# Minibinder variants against ribosomal protein L21

The target is 50S ribosomal protein L21 from a Thermoleophilia bacterium.

Target sequence: MYAVIEIAGKQQRVDQGRWFLVDQPEEQELETRVLLVVDGDKVVTGDDALKAKITLSKAGTVRIRGKRSMKFKTKEARSQKRMLGYRRTLVKVTCDKIAL

Starting binder sequence: GPGEEVDIEPEDLQAYVDRATEENAEFLIQVLQIILDGSDDPDERRLFRSLLRQLYARFYPNQ

Modelled complex:
């Protein structure tokens, strides 16, 4: 059994007992809308999908850190190059249960 | 709690992809996809798209 939900402005496939990453702030609540549920050969959509209950748990964070080399620039463009790398924190989410 | 950390330096990232396994391929794909989705740098987008293509070719060859 799996579901497709809307979370953090994207559609996400969610399988019971599996995890996925969400690009939102760690402190933000997990807001979801169930779009469909697939259970074997049974497909539940629309208003019937709203009866599905999905239990999600925050299971930690993933920190992404990148670096860019500073490069010599022309005089007109020399003003801004920054030494800081790309940084992002993702929320790791586990699907504990999907129930129809 | 203890977070996982992924360093994104061009010279190291290709090595992580080359050493990917069935156990961590899904994790790497999700991380690289999120970075690609949020990037407006053409060179960065080209790099991450190439890395994703390599992972899909190795671990999901029928898709």
């Amino acid at each position: 059994m799996y579901a497709v939900i809307e979370i953090a402005g994207k559609q996400q496939r969610v399988d019971q007992g599996r995890w996925f990453l969400v690009d939102q702030p760690e402190e933000q609540e997990l807001e979801t809308r169930v779009l469909l549920v697939v259970d074997g050969d049974k497909v539940v959509t629309g208003d019937d999908a709203l009866k599905a209950k999905i239990t999600l748990s925050k299971a930690g964070t993933v920190r992404i850190r990148g670096k860019r080399s500073m490069k010599f620039k022309t005089k007109e463009a020399r003003s801004q190059k920054r030494m800081l790398g790309y940084r992002r924190t993702l929320v790791k989410v586990t699907c504990d249960k999907i129930a129809l | 709690g203890p977070g996982e950390e992924v360093d994104i330096e061009p010279e190291d990232l290709q090595a992580y992809v080359d050493r990917a396994t069935e156990e961590n391929a899904e994790f790497l794909i999700q991380v690289l996809q999120i970075i690609l989705d949020g990037s407006d740098d053409p060179d960065e987008r080209r790099l991450f798209r190439s890395l994703l293509r390599q992972l899909y070719a190795r671990f999901y060859p029928n898709q």

Every structure and binding outcome described here is a computational prediction, not a measurement.

1. The first variant changes Q to W at position 30, in the binder's second helix. The glutamine rests against target F20 and L21 and hydrogen-bonds to the L21 backbone. With the starting design as the baseline, the substitution lowers predicted affinity. No reliable binding pose emerges, plausibly because the bulky indole cannot reproduce the amide's hydrogen bond in the same space.

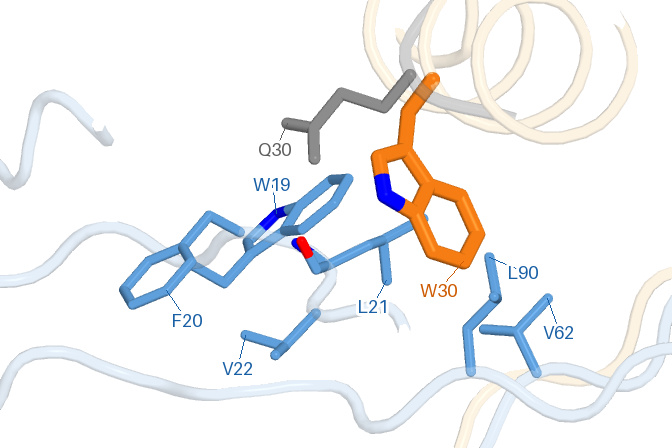
Q to W at position 30, overlaid on the earlier design's pose near target W19, F20 and L21, with the old side chain gray, the new one orange and target residues blue. The close-ups each come from a single predicted structure, whose polar contacts are dashed; the description keeps to bonds found in a majority of the models.

2. This variant changes D to W at position 37, where the second helix forms a salt bridge with target K10. The modelled interaction is essentially undisturbed, and the baseline stays. W37 lies against K10, while binder E26 gains contact with target W19. Packing along the lysine may compensate for the lost charge pair.

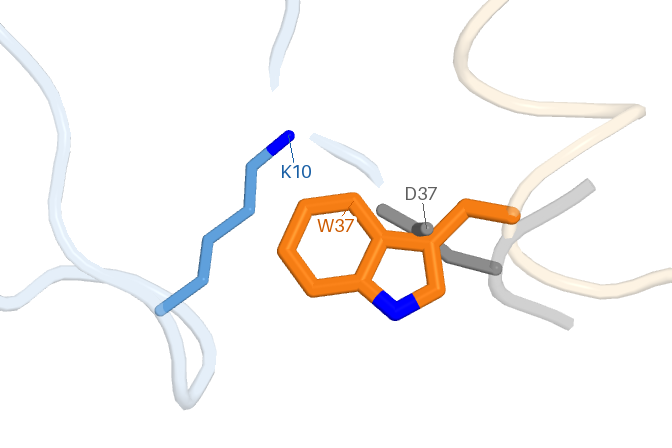
D to W at position 37, beside target K10.

3. Next comes G to S at position 3, a loop residue that grazes target T61. Next to the baseline, the variant is predicted to bind about equally well, and it is not kept. The serine hydrogen-bonds to T61, but a bond so near the chain's end, probably flexible and exposed to water, seems to add little.

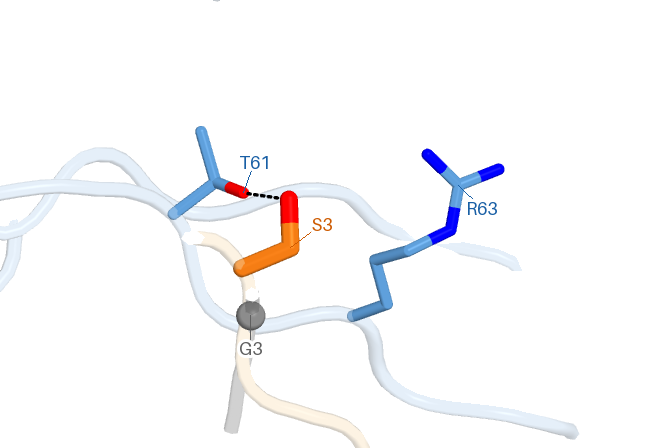
G to S at position 3, with target T61 and R63.

4. Changing D to Y at position 37 replaces the salt-bridge partner of target K10 with a phenol ring. Carrying it, the binder is expected to attach with about equal firmness, so D37 stays. The tyrosine finds no lasting contact, while binder P10 and D41 meet target M83 and R82, respectively. Together with the tryptophan variant, this suggests the salt bridge is dispensable.

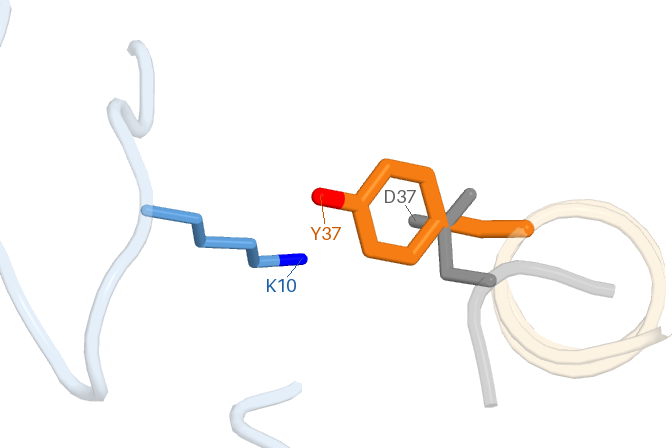
D to Y at position 37, shown with target K10.

5. The substitution Q to N at position 30 shortens the side chain that touches target F20 and L21 and bonds to the L21 backbone. Against the baseline, it lowers computed affinity and is dropped. The binder has no dependable placement on the target. Asparagine keeps the amide but is one methylene shorter, so reach appears to matter.

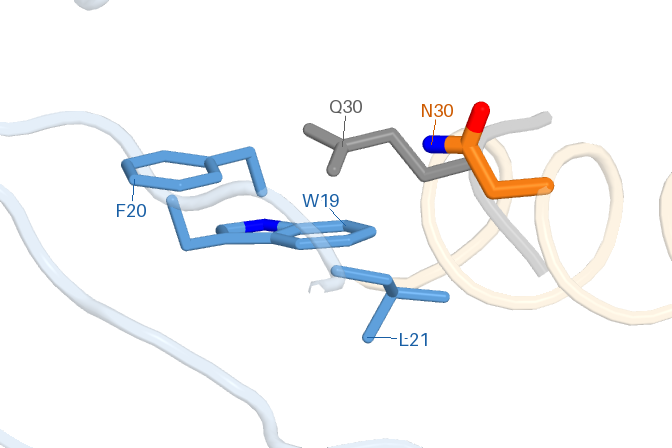
Q to N at position 30, with target W19, F20 and L21.

6. This variant changes I to E at position 8, in the binder's strand. The isoleucine contacts target I64 and R65 and pairs with R65 backbone to backbone. Due to the substitution, the predicted interaction is undermined, and I8 stays. No convincing pose results. The likely cost is stripping water from a carboxylate to place it against a nonpolar surface.

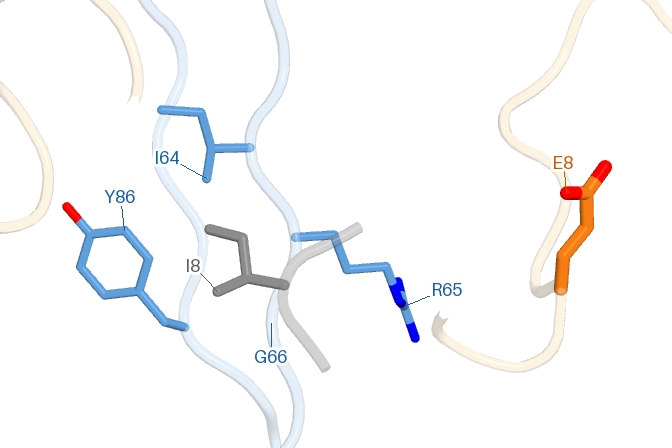
I to E at position 8, overlaid on the earlier design's pose near target I64, R65, G66 and Y86.

7. In the third helix, L to W at position 47 replaces a residue with no consistent target contact. Next to the baseline, this variant is predicted to bind far better, and it becomes the new baseline. W47 only brushes target S79, but the pose shifts and the strand pairing slides by two residues. Binder E4 now pairs with target A59 in place of R63, and binder V6 with target T61 in place of R65. Binder E5 loses its packing against target R63. The gain may come from this rearrangement, since the tryptophan's own contact hardly explains it.

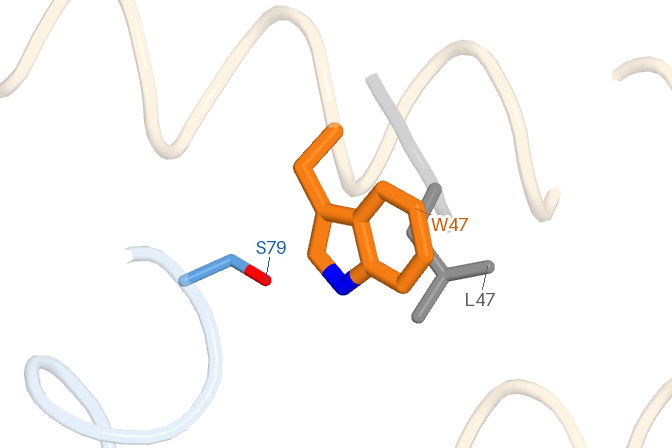
L to W at position 47, near target S79.

8. The next substitution is I to L at position 35, a second-helix residue that touches target I64 in the shifted pose. Carrying it, the binder is expected to attach more firmly, and L35 joins W47 in the baseline. Leucine reaches both I64 and Y86 of the target. The backbone of binder E11 gains a hydrogen bond to target Q80, while binder V6 and I8 lose contact with target V62 and I64, respectively. Moving the branch point outward probably suits this hydrophobic patch, and leucine also generally favors helices.

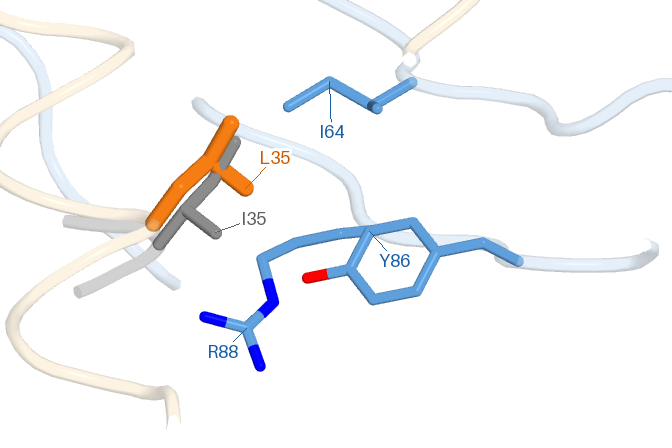
I to L at position 35, with target I64, Y86 and R88.

9. This variant changes I to D at position 8, which now lies against target V62 and pairs with the backbone of target R63 and R65. Relative to the baseline, it sharply lowers predicted affinity and is set aside. The complex has no trustworthy pose. As with glutamate, a charge probably fits badly on this nonpolar surface, and aspartate is also a poor strand former.

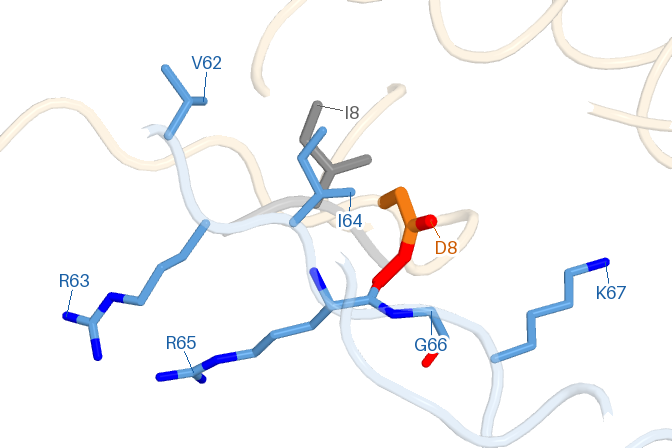
I to D at position 8, alongside target V62 through K67.

10. Changing G to A at position 38 adds a methyl group where the second helix skims target R88. Due to this substitution, the modelled interaction is greatly reinforced, and A38 enters the baseline with L35 and W47. The alanine makes only faint contact with target D23 and R88, too little to explain the gain. It may instead steady the helix that presents binder Q30, I34 and L35.

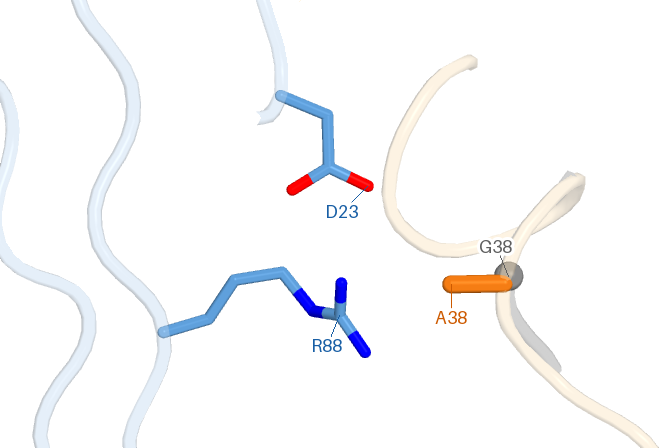
G to A at position 38, with target D23 and R88.

11. Next is E to W at position 11, in the loop after the binder's strand. The glutamate touches target G66, K67 and M83, hydrogen-bonds to the K67 backbone, and bonds through its own backbone to target Q80. Next to the baseline, the variant is predicted to bind far worse, and it is dropped. W11 sits instead against target R68, Q80 and K81. Binder D43 loses its salt bridge to target R82, and binder W47 leaves target S79. The large ring seems both to remove a polar anchor and to disturb nearby contacts.

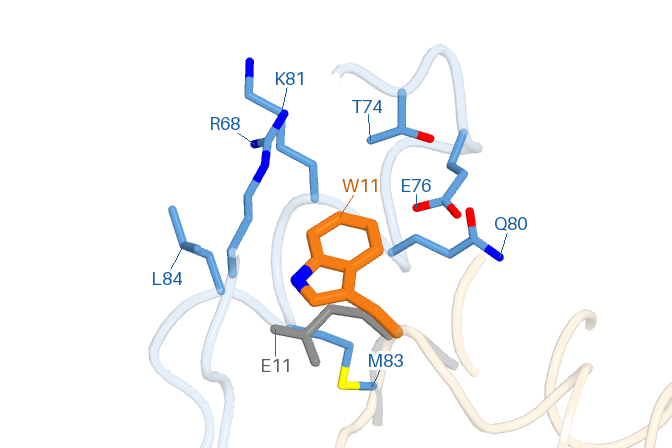
E to W at position 11, with target R68, Q80, K81 and M83.

12. The substitution V to L at position 31 enlarges a second-helix residue in light contact with target L21, I64 and L90. Carrying it, the binder is expected to attach less firmly, so V31 stays. Leucine settles against I64, but binder I8, P10 and E11 lose contact with target V62, Y86 and M83, respectively. The extra bulk may push the binder's strand and loop out of place.

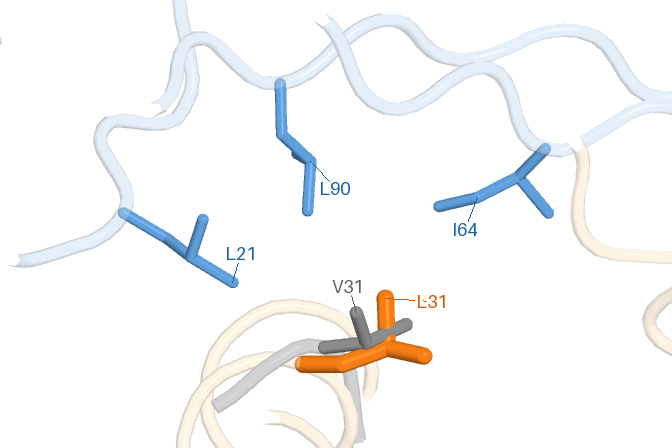
V to L at position 31, among target L21, I64 and L90.

13. This variant changes E to D at position 44, where the third helix leans on target M83. Against the baseline, it lowers computed affinity and is not kept. D44 forms a salt bridge with target R82 and a hydrogen bond with target Y86, and binder S39 and F48 also engage Y86. However, binder P10 loses target G66 and Y86, and binder I8 loses target V62. The new contacts apparently do not repay the packing lost along the strand and loop.

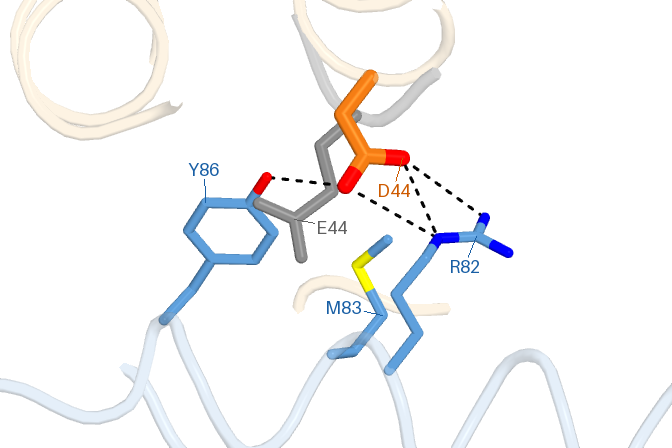
E to D at position 44, with target R82, M83 and Y86.

14. Changing D to E at position 7 lengthens a strand residue that only just reaches target R63 and R65. The predicted interaction is largely undisturbed by the substitution, and the baseline stands. E7 lies along R65 and forms a salt bridge with it, probably too exposed to water to contribute much.

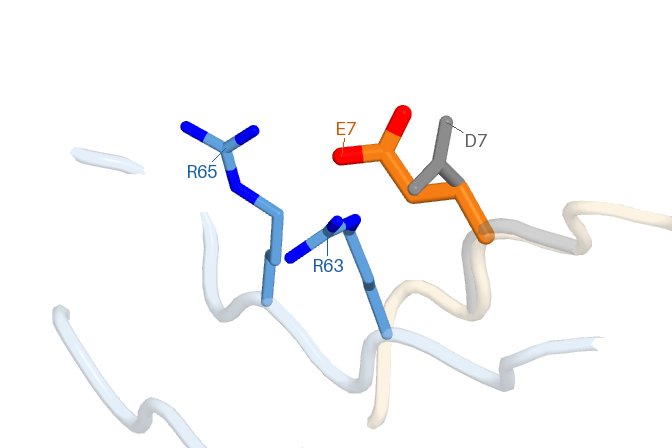
D to E at position 7, with target R63 and R65.

15. The substitution D to Y at position 7 replaces the same aspartate, with its marginal contact to target R63 and R65. Next to the baseline, the variant is predicted to bind about equally well, so D7 remains. The ring rests against both arginines. The backbones of binder D43 and E44 gain hydrogen bonds to target S79, while D43 loses its salt bridge to target R82. These changes may offset one another.

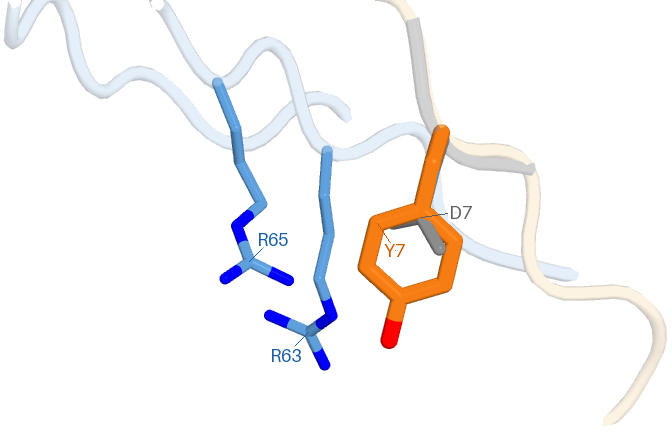
D to Y at position 7, with target R63 and R65.

16. This variant changes P to Y at position 10, a loop residue nestled among target I64, R65, G66, M83 and Y86. Carrying it, the binder is expected to attach with similar firmness, and proline is retained. Tyrosine keeps I64, M83 and Y86 and adds a backbone hydrogen bond with R65. Binder V31 gains contact with target I64 and L90, but binder L35 loses I64 and Y86, and binder E11 loses its bond to target Q80. The exchange appears roughly even.

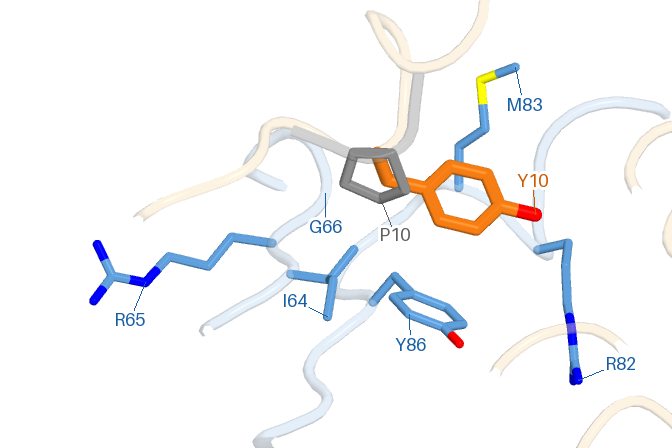
P to Y at position 10, with target I64, R65, M83 and Y86.

17. Next comes Q to V at position 30, where glutamine now touches target W19 and L21 and still bonds to the L21 backbone. Relative to the baseline, it greatly lowers predicted affinity and is discarded. Valine keeps both packing contacts but cannot make the hydrogen bond. Binder V6 and E9 gain contacts, but binder E11 loses target Q80 and M83, and binder D37 loses its salt bridge to target K10. With the tryptophan and asparagine variants, this points to a need for an amide at glutamine's reach.

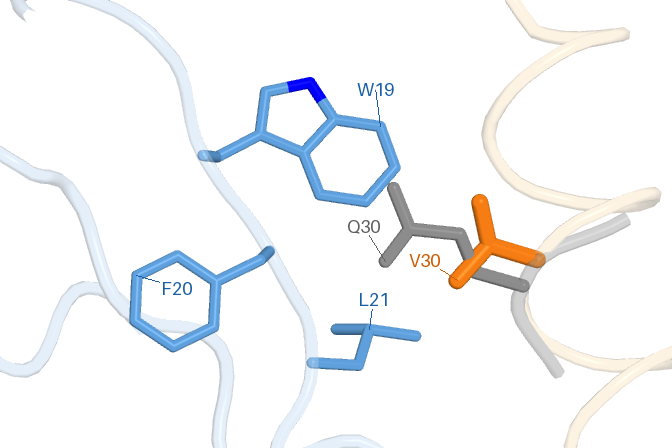
Q to V at position 30, with target W19, F20 and L21.

18. This variant changes G to E at position 3, which now sits loosely beside target A59 and G60. The modelled interaction is essentially undisturbed, and glycine stays. Glutamate makes the same glancing contacts, suggesting, as serine does, that this position is peripheral.

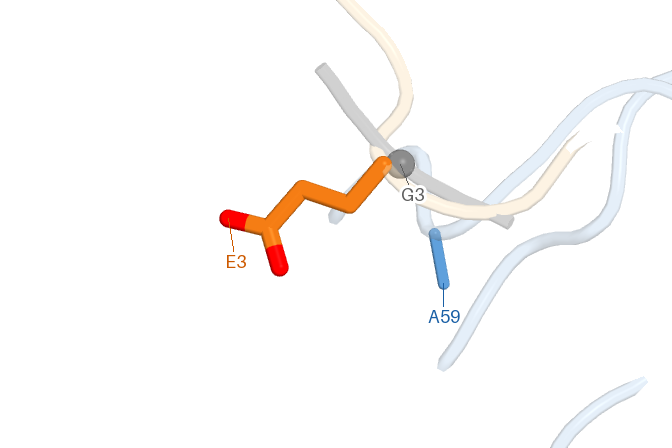
G to E at position 3, near target A59.

The best design of the series carries I to L at position 35, G to A at position 38 and L to W at position 47. It is predicted to bind far better than the starting design, with a confidently modelled interface.

Final binder sequence: GPGEEVDIEPEDLQAYVDRATEENAEFLIQVLQILLDASDDPDERRWFRSLLRQLYARFYPNQ

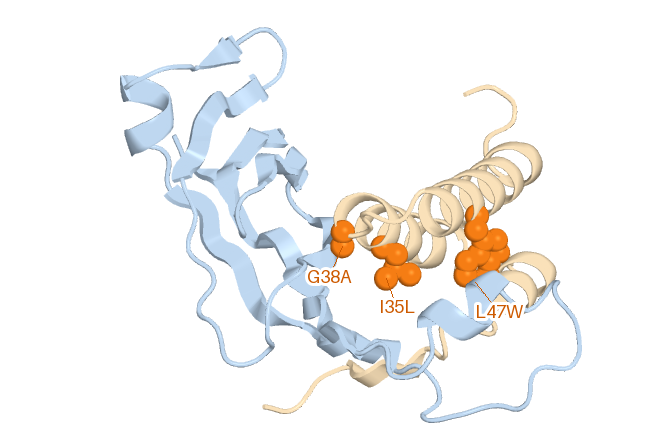
The whole final complex, with the target pale blue, the binder pale orange and the substituted side chains L35, A38 and W47 as orange spheres.

The predictions favor a binder that pairs a strand with the target's, using the backbone of positions 4, 6 and 8 against target A59, T61, R63 and R65. Position 8 does better with nonpolar isoleucine than with either acid. In the following loop, proline or tyrosine at position 10 covers target I64, M83 and Y86, and glutamate at position 11 bonds to the backbone of target K67.

On the second helix, the predictions favor glutamine at position 30 for the backbone of target L21, compact valine at 31, leucine at 35 against target I64 and Y86, and alanine over glycine at 38. Binder F27 and I34 add hydrophobic contact around target L21, though no variant tests them. On the third helix, the preferences are glutamate at position 44, beside target M83, and tryptophan at 47, beside target S79.

Binder positions 3, 7 and 37 tolerate the substitutions tried, with no predicted benefit from new contacts there. The predictions argue against an acid at position 8, tryptophan at 11, replacing glutamine at 30, extra bulk at 31 and a shorter acid at 44.